Biochemist: The target is a bacterial Trm112 family protein: MPTVAPDLVEILICPETKQPVRLMNAAELSRLNERIRGGALRNRGGGEVKQELAEALVREDGRVAYPVDDGIPVMLVEESIELG

The starting antibody Fv is: VH: QVQLVQSGAEVKKPGASVKVSCKASGYTFTTEDIHWVRQAPGQGLEWMGWISGTGAVSNYAQKVQGRVTMTADTSTSTAYMDLRSLRSDDTAVYYCARLGDDGSLDVWGQGTTVTVSS VL: DIVMTQTPLSLSVTPGQPASISCKSSQSLTSSDGTSYPYWYLQKPGQPPQLLIYEASNRASGVPDRFSGSGSGTDFTLKISRVEAEDVGIYYCMQSYYLRLTFGQGTKVEIK

Structural biologist: All structures and binding effects here come from computation, not measurement.

Biochemist: Numbering each chain sequentially, the first round changes heavy chain (HC) leucine 99 to aspartate, in CDR-H3. What happens?

Structural biologist: Predicted binding is far weaker. Leucine rests against Ala26 in a target helix, whereas the aspartate variant cannot be placed reliably on the target. A charge probably suits this nonpolar contact poorly, so leucine stays.

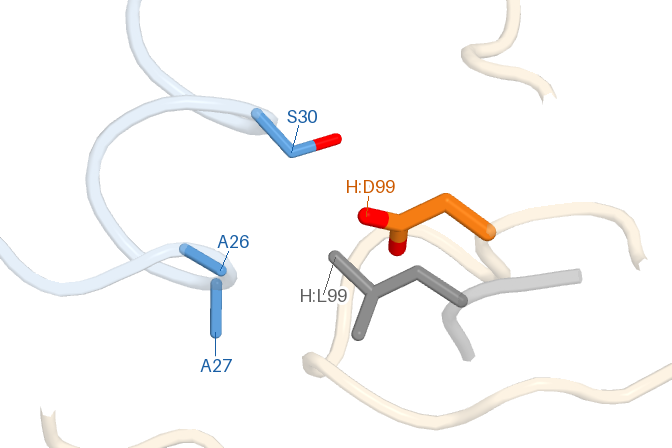
HC leucine 99 (gray) to aspartate (orange), with target Ala26, Ala27 and Ser30 in blue. The close-ups each come from a single predicted structure, whose polar contacts are dashed; the text counts only contacts that most of the models share.

Biochemist: And light chain (LC) threonine 30 to valine, in CDR-L1?

Structural biologist: Computed binding is essentially unchanged. Neither residue keeps a contact with the target, so swapping a hydroxyl for a methyl seems to matter little. Threonine remains.

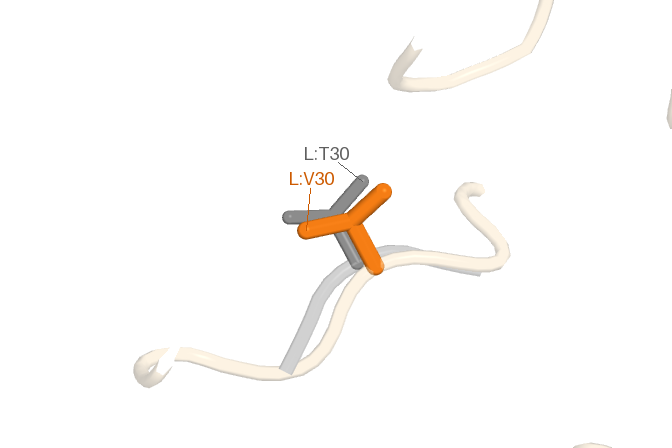
LC threonine 30 to valine, with no target residue near enough to show.

Biochemist: What about HC aspartate 33 to asparagine in CDR-H1, with HC serine 58 to asparagine in CDR-H2?

Structural biologist: Computed binding goes down. HC Asp33 grazes target Ala26 and Ser30, while its neutral replacement grazes only Ser30. HC position 58 brushes target Ala54 either way. LC Leu99 gains packing against target Leu29, so the contacts offer no clear explanation, and neither mutation can be blamed alone. Both are dropped.

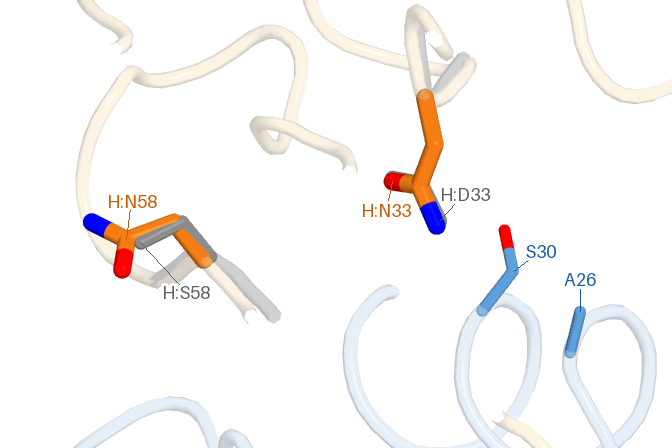
HC aspartate 33 and serine 58, each to asparagine, with target Ala26 and Ser30.

Biochemist: And HC aspartate 33 to serine by itself?

Structural biologist: That makes predicted binding much weaker, leaving no dependable model of the complex. Aspartate's slight contacts with target Ala26 and Ser30 don't explain so large a loss. Its charge or shape may support the binding loops, and it is retained.

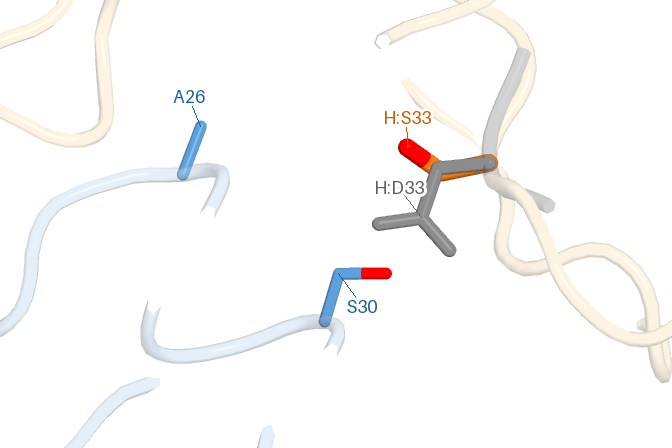
HC aspartate 33 to serine, beside target Ala26 and Ser30.

Biochemist: How does HC valine 57 to leucine, in CDR-H2, fare?

Structural biologist: Computed binding goes down sharply. Valine nestles against target Glu52, Leu53 and Ala54; with leucine, the binding arrangement becomes uncertain. Both are hydrophobic, which suggests this target loop needs valine's compact shape. Valine stays.

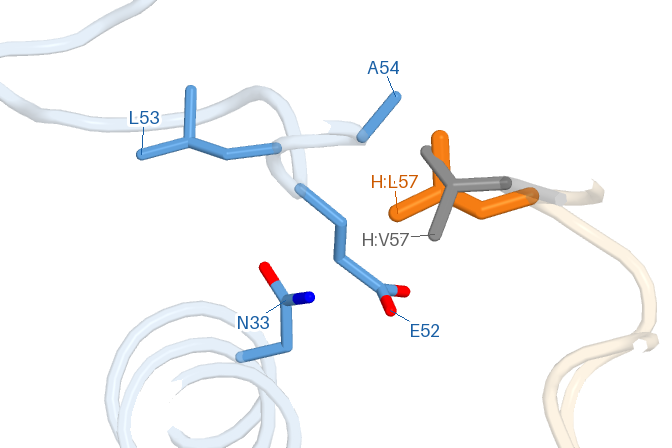
HC valine 57 to leucine, with target Asn33, Glu52, Leu53 and Ala54.

Biochemist: What does LC arginine 100 to threonine do in CDR-L3?

Structural biologist: Predicted binding stays about level. Arginine only skims target Thr3, and threonine makes no lasting contact, so that touch appears dispensable. The mutation is not kept.

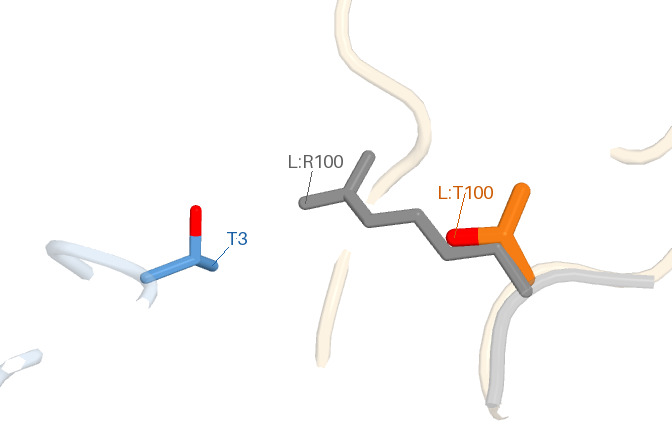
LC arginine 100 to threonine, near target Thr3.

Biochemist: And HC alanine 56 to lysine with HC valine 57 to arginine, both in CDR-H2?

Structural biologist: The pair gives far weaker predicted binding and is discarded. Both original residues sit against target Glu52, with valine also covering Leu53 and Ala54, but the variant has no reliable placement. Positive charges might seem suited to a glutamate, yet close fit probably matters more.

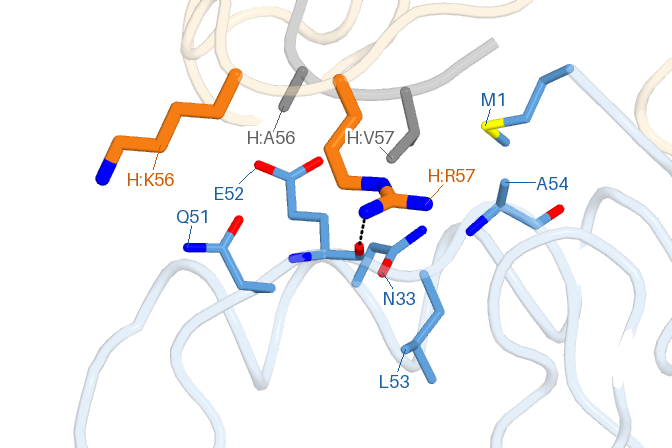
HC alanine 56 to lysine and valine 57 to arginine, with target residues including Glu52, Leu53 and Ala54.

Biochemist: What comes of HC glycine 103 to alanine, in CDR-H3?

Structural biologist: Predicted binding is weaker. Either residue lightly touches target Ala27, but HC Asn59 loses its hydrogen bond to the target's Ala54 backbone. The added methyl may alter the loop and shift how the antibody sits. Glycine remains.

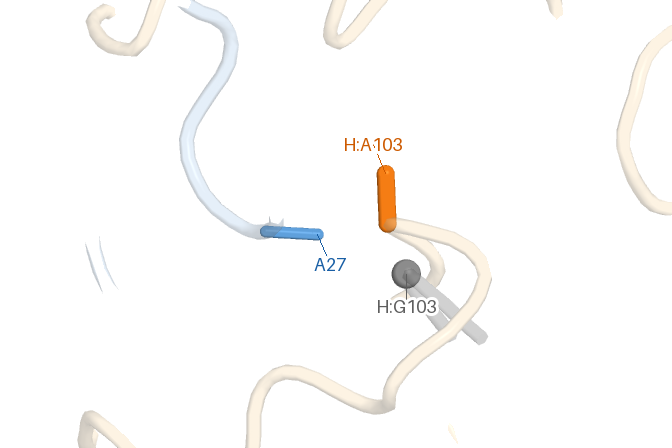
HC glycine 103 to alanine, beside target Ala27.

Biochemist: Suppose HC aspartate 33 to alanine accompanies LC tyrosine 98 to valine, in CDR-L3?

Structural biologist: Computed binding goes down a long way. The aspartate grazes target Ala26 and Ser30, and the tyrosine Asn25 and Ala26; the variant's contacts cannot be trusted. The loss fits the earlier sensitivity of HC Asp33, though this round cannot separate the mutations. The starting sequence is still the best design so far.

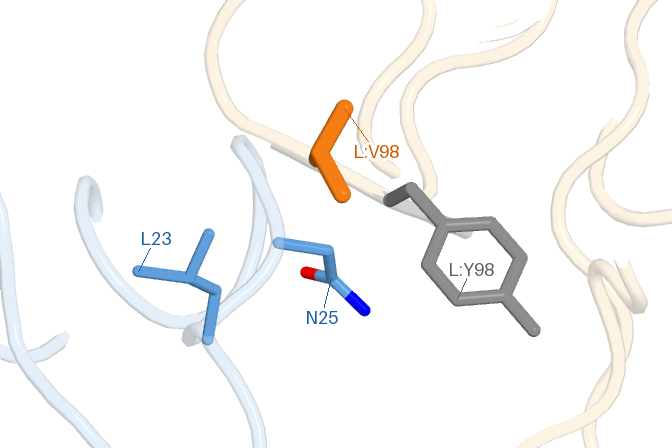
LC tyrosine 98 to valine, with target Leu23 and Asn25.

Biochemist: And LC leucine 99 to alanine, in CDR-L3?

Structural biologist: Predicted binding is stronger, making this the best design so far. Leucine loosely brushes target Leu23 through Ala26, Leu29, Ala54 and Glu55, whereas alanine settles against Ala26. HC Trp50 gains packing against target Ala54, and LC Tyr37 now lies against target Asn25 and hydrogen-bonds to it, although HC Asn59 loses its bond to the Ala54 backbone. The smaller side chain probably lets its neighbors seat more closely.

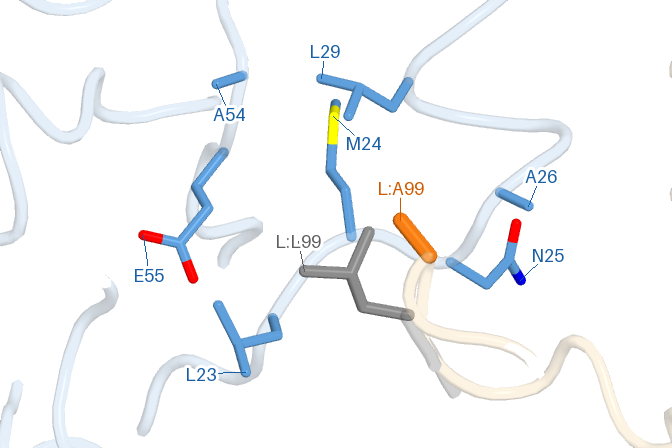
LC leucine 99 to alanine, with target residues including Asn25, Ala26, Leu29 and Ala54.

Biochemist: On that background, what about HC serine 52 to asparagine, in CDR-H2?

Structural biologist: Here computed binding goes down. Both residues hydrogen-bond to target Glu52, and LC Ser32 even gains a bond to the target's Glu60 backbone, so the contacts don't account for it. Asparagine may be too bulky, and serine stays.

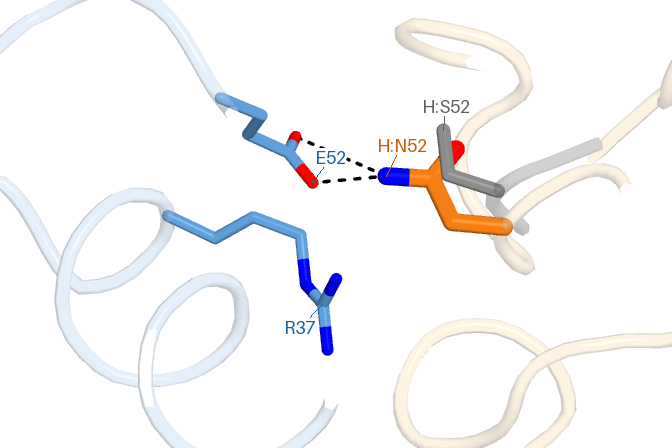
HC serine 52 to asparagine, with target Arg37 and Glu52.

Biochemist: How about HC leucine 99 to glutamine, with LC tyrosine 97 to histidine in CDR-L3?

Structural biologist: Together they make predicted binding weaker. Glutamine replaces packing against target Ala26 with a hydrogen bond to its backbone. Histidine skims target Leu23 through Ala26, where tyrosine skims Arg22 and Asn25. HC Asn59 regains its bond to target Ala54, but the bonds from HC Thr30 to target Arg37 and HC Ser52 to target Glu52 disappear. The new polar contacts apparently don't repay the losses. Neither mutation is isolated, and neither is kept.

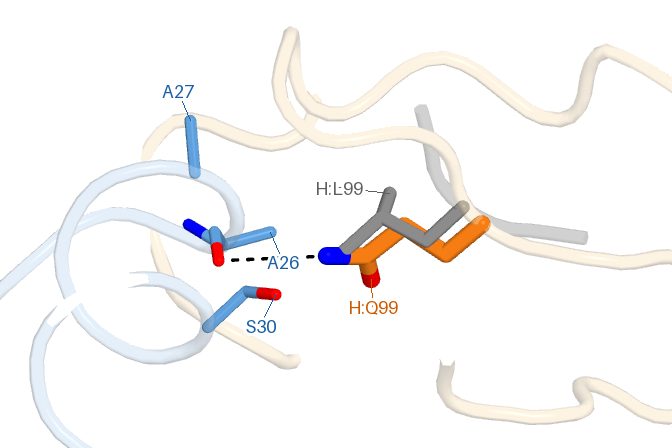
HC leucine 99 to glutamine, with target Ala26, Ala27 and Ser30.

Biochemist: What follows from LC serine 31 to isoleucine, in CDR-L1?

Structural biologist: Computed binding goes up. Serine has no stable target contact, while isoleucine leans on Arg22 in a target strand, plausibly using the nonpolar stretch of that long side chain. Neighboring LC Ser32 also gains a hydrogen bond to the target's Glu60 backbone. This mutation carries forward alongside LC Ala99.

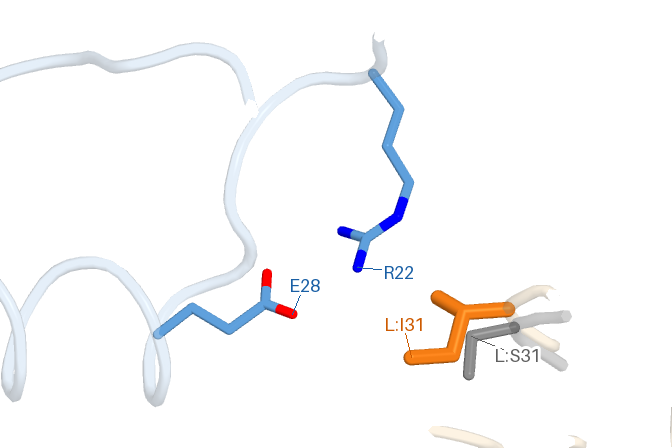
LC serine 31 to isoleucine, with target Arg22 and Glu28.

Biochemist: And HC glutamate 32 to histidine in CDR-H1, with LC tyrosine 98 to threonine?

Structural biologist: With both, predicted binding is stronger, and they join the best design so far. HC position 32 has no consistent target contact before or after. LC Tyr98 now rests against target Leu23, whereas threonine only grazes Met24, Asn25 and Ala26. The backbone of HC Thr31 also loses a hydrogen bond to target Arg37. These contacts don't explain the gain, and neither mutation can take sole credit.

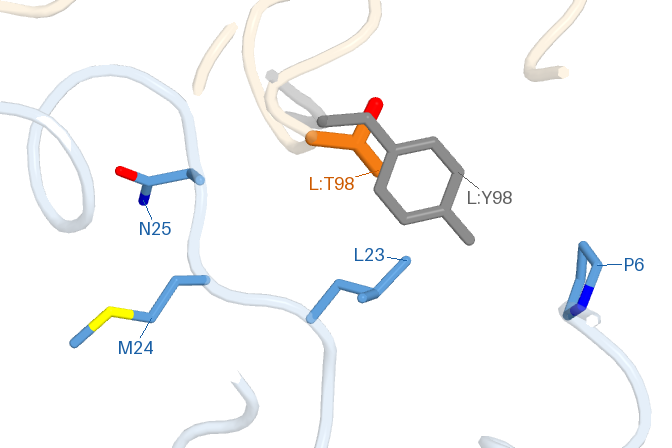
LC tyrosine 98 to threonine, with target Pro6, Leu23, Met24 and Asn25.

Biochemist: What about HC threonine 54 to histidine, in CDR-H2?

Structural biologist: Computed binding hardly moves. Both residues lie against target Arg37, while the hydrogen bond switches from target Glu52 to Arg37. That looks like an even trade, and threonine stays.

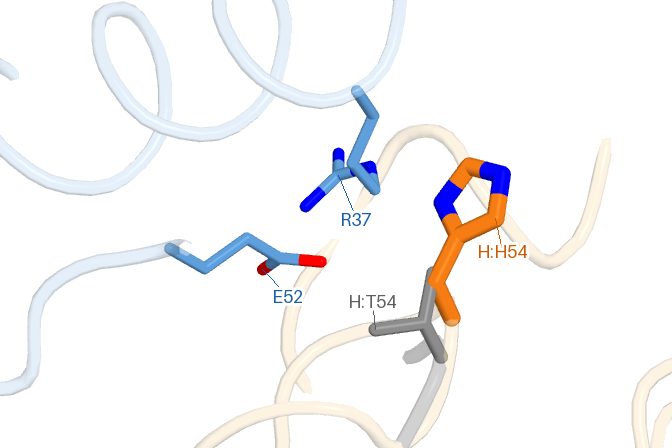
HC threonine 54 to histidine, with target Arg37 and Glu52.

Biochemist: Which design is best overall?

Structural biologist: The one combining LC Ile31, LC Thr98, LC Ala99 and HC His32, whose predicted binding is far stronger than at the start: VH: QVQLVQSGAEVKKPGASVKVSCKASGYTFTTHDIHWVRQAPGQGLEWMGWISGTGAVSNYAQKVQGRVTMTADTSTSTAYMDLRSLRSDDTAVYYCARLGDDGSLDVWGQGTTVTVSS VL: DIVMTQTPLSLSVTPGQPASISCKSSQSLTISDGTSYPYWYLQKPGQPPQLLIYEASNRASGVPDRFSGSGSGTDFTLKISRVEAEDVGIYYCMQSYTARLTFGQGTKVEIK

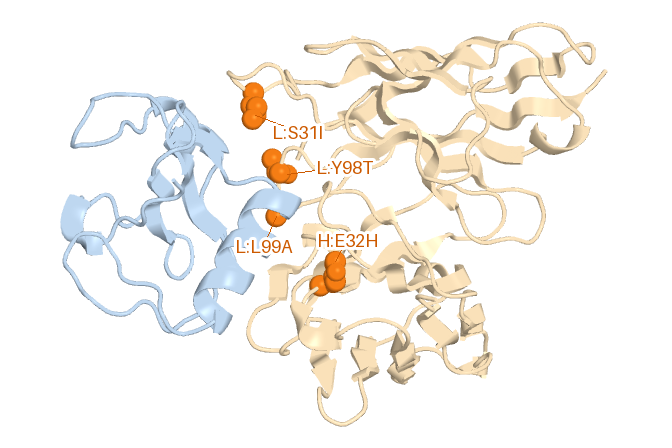
The final complex, with the target pale blue, the binder pale orange and the mutated side chains as orange spheres.

Biochemist: So what does this target want from a binder?

Structural biologist: The predictions favor snug nonpolar contacts on the target helix: HC Leu99 and a small LC Ala99 against Ala26, and aromatic HC Trp50 against Leu29 and nearby Ala54. They favor compact HC Ala56 and Val57 along the target's Glu52 to Ala54 loop, and hydrophobic LC Ile31 against target Arg22.

Hydrogen bonds complete the modelled interface. HC Ser52 and Thr54 offer small polar groups to target Glu52, LC Tyr37 engages target Asn25, and LC Ser32 reaches the target's Glu60 backbone. The backbones of HC Thr30 and LC Ser96 bond to target Arg37 and Ala26, respectively.

The predictions also favor keeping HC Asp33 and Gly103, despite their faint contacts. They argue against a negative charge at HC position 99, and against larger side chains at HC positions 52 and 57 or LC position 99.